Client: The surface in question is the one a nanobody covers on Gar1, a protein of the H/ACA RNA-protein complex, here from Methanosarcinales. These are the two chains, each numbered sequentially.
Target: MKRLGTVLHVIHNGILIVRCEGRMKGTWLNSVVLSEELIRLGRVVDIFGPVSRPYCSIKPFKGSKPRIHKLKDRMVYIK
Starting nanobody: EVQLVESGGGLVQAGGSLRLSCVASGINVRLRGMAWYRQPPGNERDWVATIIDEFTRYADSVKGRFTVSRDNAKNTLYLQMNSLEPEDTATYYCWDQFSDIWGQGTLVTVSS

The two are predicted to dock like this:
């Protein structure tokens, strides 16, 4: 498991915004994102902002939506 | 169709042990991210443990006492519960995070 970054907030359409750790990597796109509990949250659908510390947009899986509002300030991971 | 059936719950004295089973059909437990949750009486369902691929993770309250595992030949998920405490009293559920299907639960009661 590899650290992706910390959840900043959820925007009104259900997308999680993550402040990623480290430099932008194209391999992050479409990766499955996991919670600290190793529960599948969704996939990276966009990477934006500074190359050195980018933001990732995570589109939640259908079953994950009730859980995502508890994730603010939590670390999320990729495999 | 995915079905998950928990068993192995019961009444146990504090300090005792139980092993819960979750028998799956319609999926292969080897290929899934699966978890145990528990719901104490009158409370919300709480996360207990996850197994996905070779990785496991535990809630702080059970770490070192509980072990999640799989038997792929029997298509079964296990939760080994040791050093049980009254606070572990709950209905325990297994969950397949890919299908979002829950079992019906098995009750564990730990007496002091």
């Amino acid at each position: 498991m590899k650290r992706l970054g910390t959840v900043l907030h959820v925007i009104h359409n259900g997308i999680l915004i993550v402040r990623c750790e480290g430099r932008m990597k194209g391999t992050w796109l479409n990766s499955v994102v996991l919670s600290e509990e190793l529960i599948r949250l969704g996939r990276v659908v966009d990477i934006f902002g500074p190359v050195s510390r980018p933001y990732c947009s995570i589109k939640p899986f259908k079953g994950s939506k009730p859980r995502i509002h508890k994730l603010k300030d939590r670390m999320v991971y990729i495999k | 169709e995915v079905q998950l059936v928990e068993s192995g719950g019961g009444l146990v004295q504090a300090g005792g042990s139980l092993r819960l089973s979750c028998v799956a059909s319609g999926i292969n437990v080897r290929l899934r991210g699966m978890a145990w949750y528990r719901q104490p009486p009158g409370n919300e369902r709480d996360w207990v443990a996850t197994i996905i691929d070779e990785f496991t993770r535990y809630a702080d309250s059970v770490k070192g006492r509980f072990t999640v595992s799989r038997d792929n030949a029997k298509n079964t998920l296990y939760l080994q519960m040791n050093s049980l405490e009254p606070e572990d009293t709950a209905t325990y559920y297994c969950w397949d995070q890919f299908s979002d299907i829950w079992g019906q639960g098995t009750l564990v009661t730990v007496s002091s």
What does the binder rest on?

Consultant: Mostly a target loop, Glu36 to Arg40, with Leu38 at its centre. In the nanobody's CDR2, the side chains of Thr50 and Arg57 hydrogen-bond to the backbone of the target's Glu37 and Glu36, and both residues pack on Leu38, as does Ile52. Phe55 touches the target's Met1, and Asp53 forms a salt bridge with its Lys79. From CDR3, Trp95 lies on Ile39 and Arg67, Gln97 hydrogen-bonds to the backbone of Leu38 and Arg40, and Phe98 covers Arg40. These structures are computed, and so are the rankings that follow: they express predicted interface quality, with no experiment behind them.

Client: Take p.Thr50Ile/p.Ile52Tyr, two CDR2 mutations facing Leu38. How does that variant do?

Consultant: Predicted affinity falls sharply, so the parent stays. The model finds no placement it trusts, which leaves no new contacts to read. Ile50 cannot make the side-chain hydrogen bond that Thr50 gives Glu37, and Tyr52 is much bulkier than the Ile that sat on Leu38. Either could be the cause.

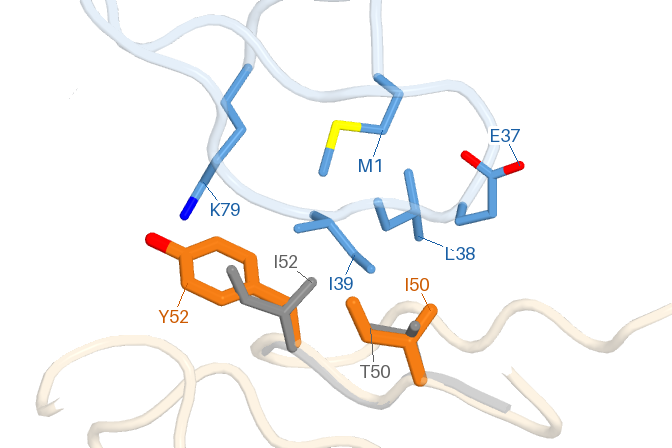
The mutations p.Thr50Ile/p.Ile52Tyr laid onto the earlier pose, with the old side chains gray, the new ones orange and the target's Met1, Glu37, Leu38, Ile39 and Lys79 blue. In every panel, a dashed line is a polar contact in that particular model; some don't hold up in repeat predictions, and the text doesn't count them.

Client: And p.Thr50Met/p.Arg57His, also in CDR2?

Consultant: It ranks far lower, and the parent is kept. Both replaced residues hydrogen-bonded to the loop backbone and packed on Leu38, and the variant has no dependable pose to show what remains. Met50 has no hydrogen-bonding group to offer Glu37, a plausible part of the loss, though His57 may share the blame.

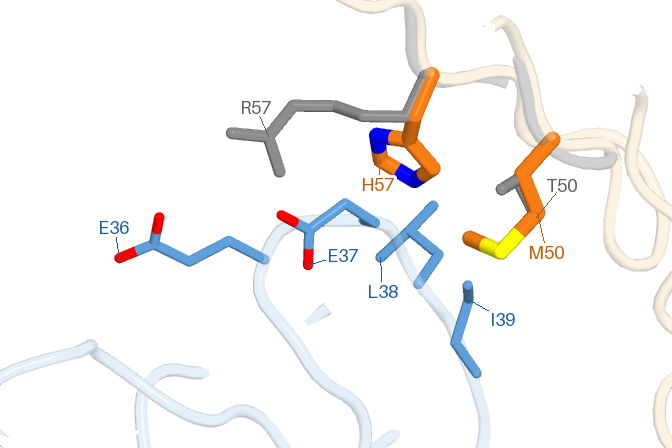
The mutations p.Thr50Met/p.Arg57His laid onto the earlier pose, near the target's Glu36, Glu37, Leu38 and Ile39.

Client: What about p.Thr50Tyr/p.Trp95Phe, which pairs CDR2 with CDR3?

Consultant: The model makes this variant much less likely to bind, and the parent stands. Thr50 is a small residue against Glu37 and Leu38, while Trp95 spreads over the target's Ile39 and Arg67. Tyr may be too large for the first site and Phe too small for the second, but without a reliable pose the two effects can't be separated.

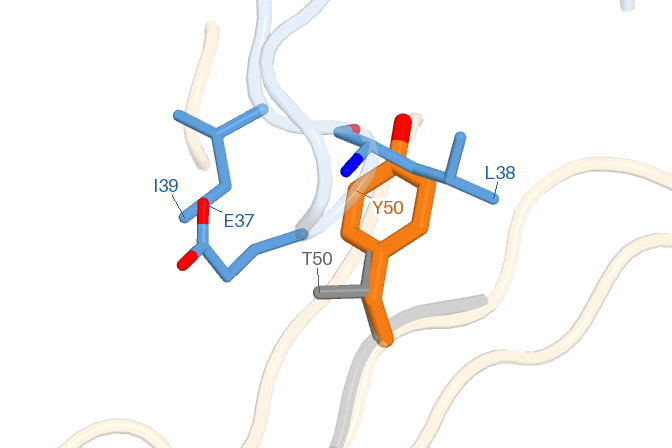
The mutation p.Thr50Tyr laid onto the earlier pose, beside the target's Glu37, Leu38 and Ile39.

Client: Next, p.Ile52Leu/p.Phe55Gly in CDR2.

Consultant: Computed binding drops a long way, and the parent remains. Ile52 packs on Leu38 and Phe55 on Met1; the model commits to no arrangement for their replacements. Leu is a close relative of Ile, whereas Gly removes the whole aromatic side chain, so the second change looks the more disruptive. That is an inference, since they were made together.

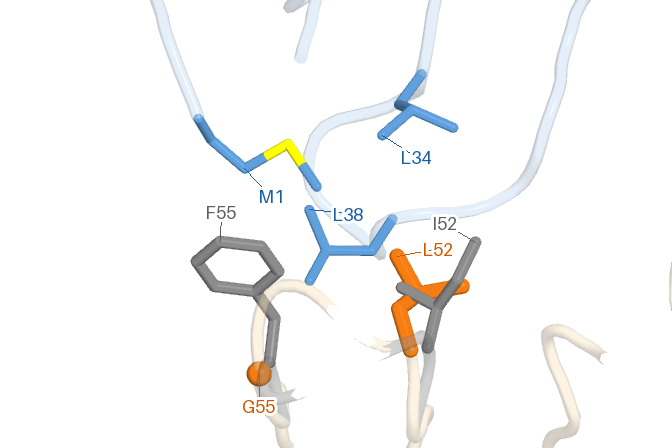
The mutations p.Ile52Leu/p.Phe55Gly laid onto the earlier pose, with the target's Met1, Leu34 and Leu38.

Client: In CDR3, consider p.Gln97Glu/p.Phe98His.

Consultant: This variant is predicted to bind far more weakly, so it is dropped. Gln97 hydrogen-bonds to the backbone of Leu38 and Arg40 and packs on Ile39 and Arg40; Phe98 packs on Arg40 too. Glu swaps a neutral amide for a charge, and His is smaller and more polar than Phe. Either might upset the fit, and no trustworthy pose says which.

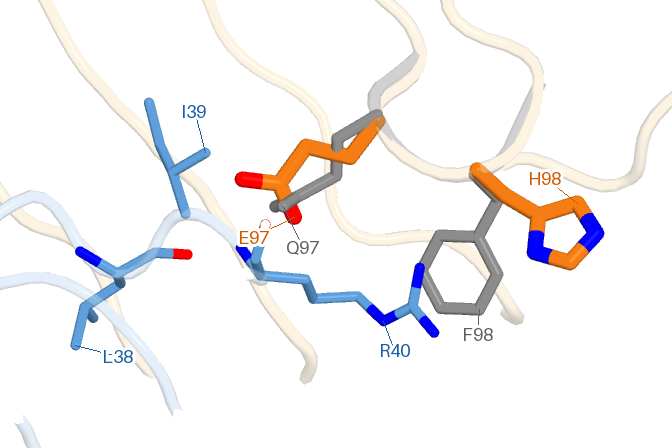
The mutations p.Gln97Glu/p.Phe98His laid onto the earlier pose, next to the target's Leu38, Ile39 and Arg40.

Client: How does p.Phe55Pro fare by itself in CDR2?

Consultant: Far worse than the parent, by the model's ranking, and it goes no further. Phe55 packs on the target's Met1, and the variant yields no pose firm enough to compare. Pro is smaller, not aromatic, and stiffens the backbone, which could disturb the CDR2 loop as well as the contact.

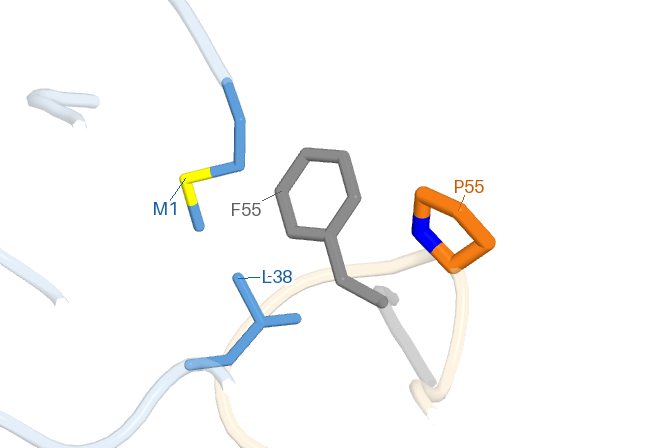
The mutation p.Phe55Pro laid onto the earlier pose, near the target's Met1 and Leu38.

Client: And p.Arg57Glu, which reverses a charge in CDR2?

Consultant: Predicted affinity falls heavily; the parent holds. Arg57 hydrogen-bonds to the backbone of Glu36 and packs on Leu38, contacts that can't be traced in the variant for want of a credible pose. A likely reason is repulsion, because the new acid faces a stretch of target containing Glu36 and Glu37.

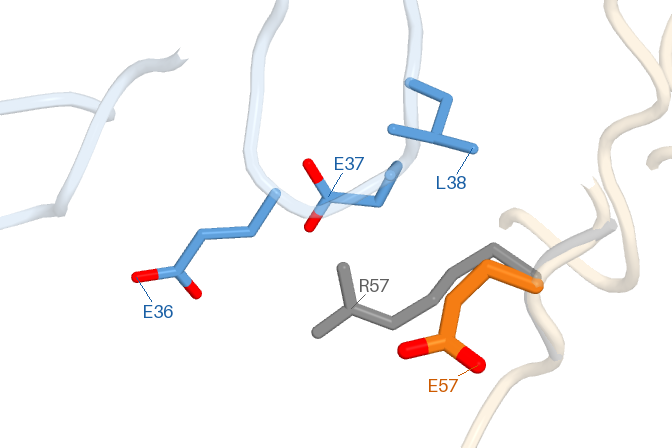
The mutation p.Arg57Glu laid onto the earlier pose, facing the target's Glu36, Glu37 and Leu38.

Client: What of p.Asp53Thr/p.Arg57Ser?

Consultant: It ranks well below the parent, which is retained. Asp53 forms the salt bridge with the target's Lys79, and Arg57 holds Glu36 and Leu38. Thr and Ser carry no charge and Ser is much shorter than Arg, so both contacts are probably weakened. The prediction is too uncertain to apportion the damage.

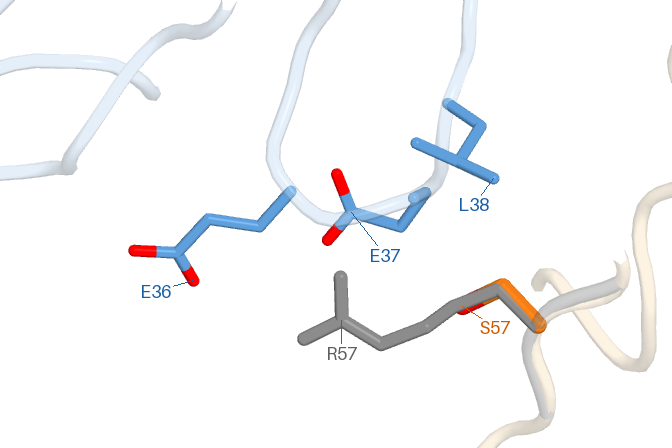
The mutation p.Arg57Ser laid onto the earlier pose, beside the target's Glu36, Glu37 and Leu38.

Client: Now p.Asp100Asn, at a CDR3 residue that only grazes the target's Gly63.

Consultant: The model rates it much less likely to bind, and the parent is unchanged. That is a large effect for so slight a contact, and the contacts alone don't explain it. Asn is nearly the same size as Asp, so the lost negative charge is the obvious suspect, with the basic Lys62 and Arg67 in this part of the target.

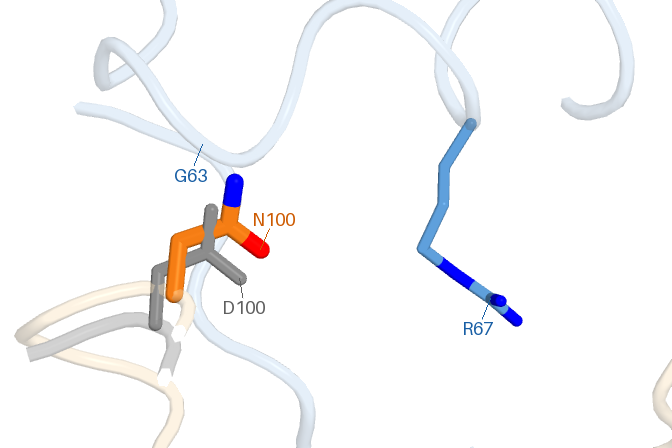
The mutation p.Asp100Asn, with the target's Gly63 and Arg67.

Client: Then p.Trp95Tyr/p.Asp100Leu, also in CDR3?

Consultant: Computed binding goes down by a wide margin, leaving the parent in place. Trp95 packs on Ile39 and Arg67, and Asp100 sits by Gly63; no convincing pose replaces that picture. Tyr offers less surface than Trp, and Leu removes the acid's charge, so both changes may cost something.

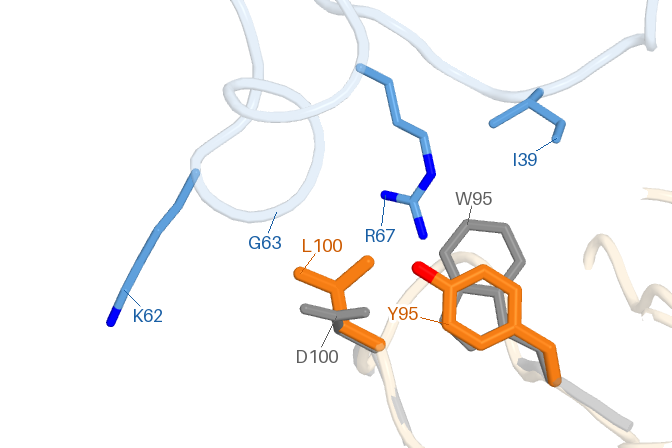
The mutations p.Trp95Tyr/p.Asp100Leu laid onto the earlier pose, near the target's Ile39, Lys62, Gly63 and Arg67.

Client: Consider p.Arg32Lys/p.Arg57Gly, one mutation in CDR1 and one in CDR2.

Consultant: This variant ranks higher and becomes the parent. Residue 32 has no steady target contact before or after. Gly57 loses the hydrogen bond to Glu36 and merely grazes Leu38, while the unchanged Ile52 now packs on Arg40 as well. That gain may help, but the contacts don't really account for the improvement, nor show which mutation brings it.

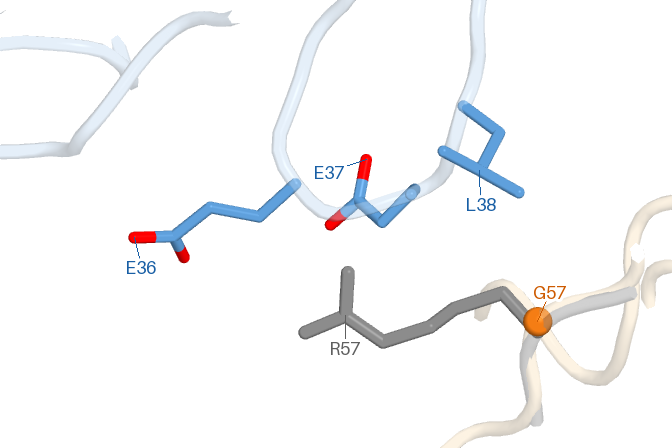
The mutation p.Arg57Gly, beside the target's Glu36, Glu37 and Leu38.

Client: On that parent, what does p.Ile52Leu/p.Phe55Asp do?

Consultant: Predicted affinity rises, and the pair is carried forward. Leu52 keeps Leu38 and Arg40 and adds the target's Leu34, a greasy neighbour that suits it. Asp55 gives up Met1 and only brushes Leu38, while Asp100 in CDR3 now packs on Gly63. The extra nonpolar contact at 52 is a reasonable explanation, though the share owed to Asp55 stays unknown.

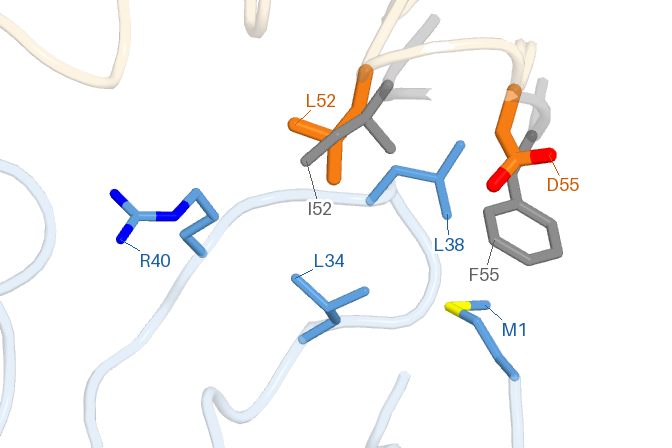
The mutations p.Ile52Leu/p.Phe55Asp, with the target's Met1, Leu34, Leu38 and Arg40.

Client: Position 57 now holds Gly. What about p.Gly57Arg?

Consultant: It is predicted to bind more tightly, and Arg57 joins the parent. Where Gly57 hardly met Leu38, Arg57 packs on both Glu37 and Leu38. Its long, positively charged side chain probably suits an acidic stretch of loop. The hydrogen bond to Glu36 seen in the starting design does not reappear.

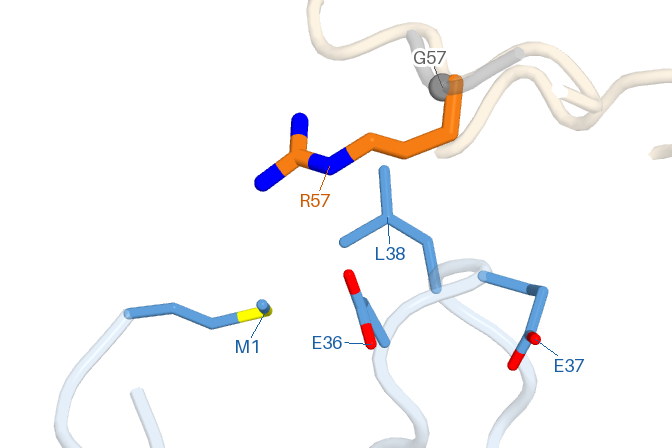
The mutation p.Gly57Arg, near the target's Met1, Glu36, Glu37 and Leu38.

Client: And p.Thr50Asn, alone in CDR2?

Consultant: Much lower in the ranking, so the parent stays. Thr50 still hydrogen-bonds to the backbone of Glu37 and packs on Leu38, but the Asn variant gives no pose worth reading. Asn is polar too, so polarity alone seems insufficient; its larger size and lack of a methyl group may spoil the fit.

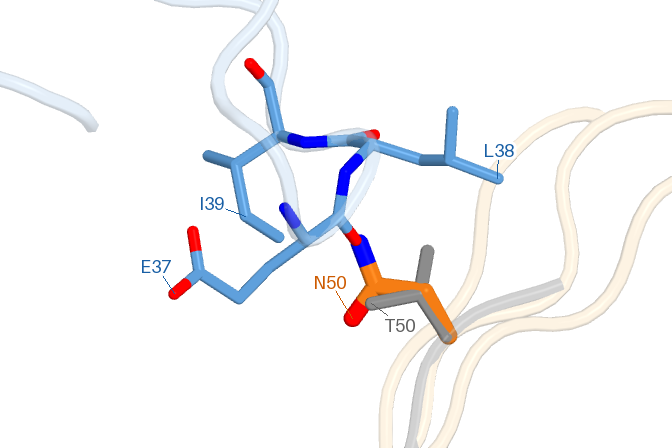
The mutation p.Thr50Asn laid onto the earlier pose, beside the target's Glu37, Leu38 and Ile39.

Client: What does p.Thr56Leu change, at the edge of CDR2?

Consultant: Practically nothing: predicted affinity is level with the parent, which is kept. Thr56 just grazes Leu38, and so does Leu56. The added nonpolar bulk apparently finds little more to touch.

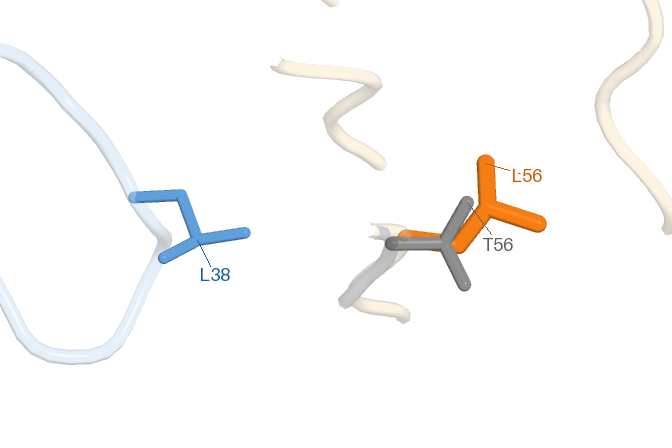
The mutation p.Thr56Leu, near the target's Leu38.

Client: And p.Thr50Ser/p.Asp55Glu in CDR2?

Consultant: It is less likely to bind, by the model, and the parent is retained. Ser50 keeps the hydrogen bond to the Glu37 backbone but loses the packing on Leu38, which fits the absence of Thr's methyl group. Glu55 grazes Leu38 just as Asp55 does, so its contribution is unclear.

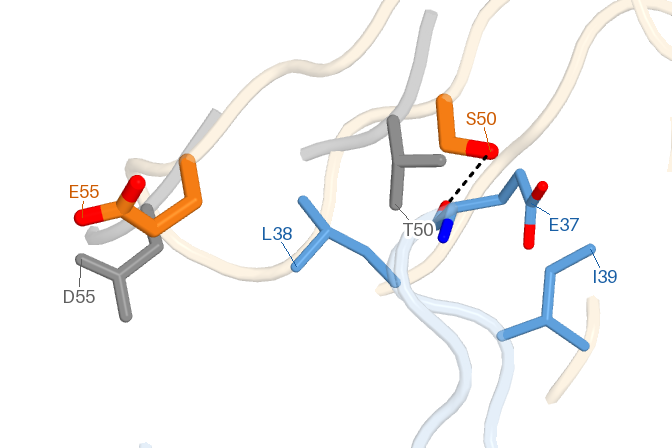
The mutations p.Thr50Ser/p.Asp55Glu, with the target's Glu37, Leu38 and Ile39.

Client: Which design stands at the end, and how does it compare with the start?

Consultant: The best is the parent carrying Lys32, Leu52 and Asp55, with Arg57 as in the starting design. It ranks far higher than the start, though the model is only moderately confident in its interface. Framework contacts appear there too: Tyr37 hydrogen-bonds to the target's Arg67, and Glu44 forms a salt bridge with its Lys70.
Final nanobody: EVQLVESGGGLVQAGGSLRLSCVASGINVRLKGMAWYRQPPGNERDWVATILDEDTRYADSVKGRFTVSRDNAKNTLYLQMNSLEPEDTATYYCWDQFSDIWGQGTLVTVSS

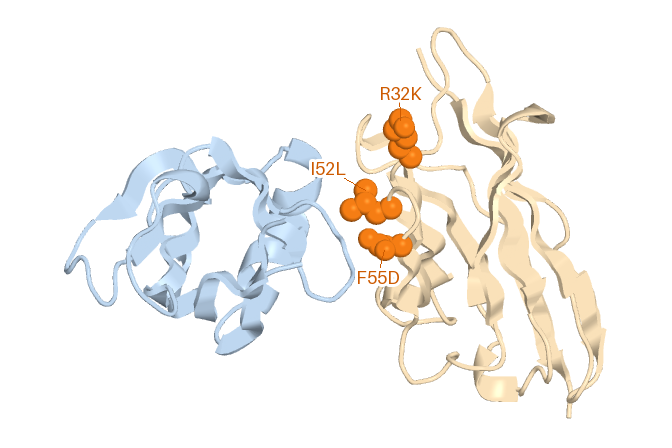
The whole final complex, with the target pale blue, the binder pale orange and the side chains that differ from the start as orange spheres.

Client: So what does this target want from a binder?

Consultant: The predictions favor a close fit around Leu38. At 50, they favor Thr, small enough to fit yet able to both hydrogen-bond and pack; every replacement tried there ranks lower, though only Asn was tested alone. At 52, a medium-sized nonpolar side chain looks right, with Leu reaching Leu34 as well, but its gain came together with Asp55. At 57, Arg suits the acidic loop and Glu is to be avoided; Gly appeared in one improved variant, yet restoring Arg ranked higher still.

Acids look useful opposite the target's basic residues: Asp53 with Lys79, and Asp100 near Gly63, where losing the charge alone was costly. In CDR3, keeping Trp95, Gln97 and Phe98 is the safer course, since the variants that changed them ranked far lower, always with a second mutation present. At 55, Pro is a poor choice, and Asp is acceptable in the final setting for reasons the contacts don't reveal. Position 56 seems to matter little.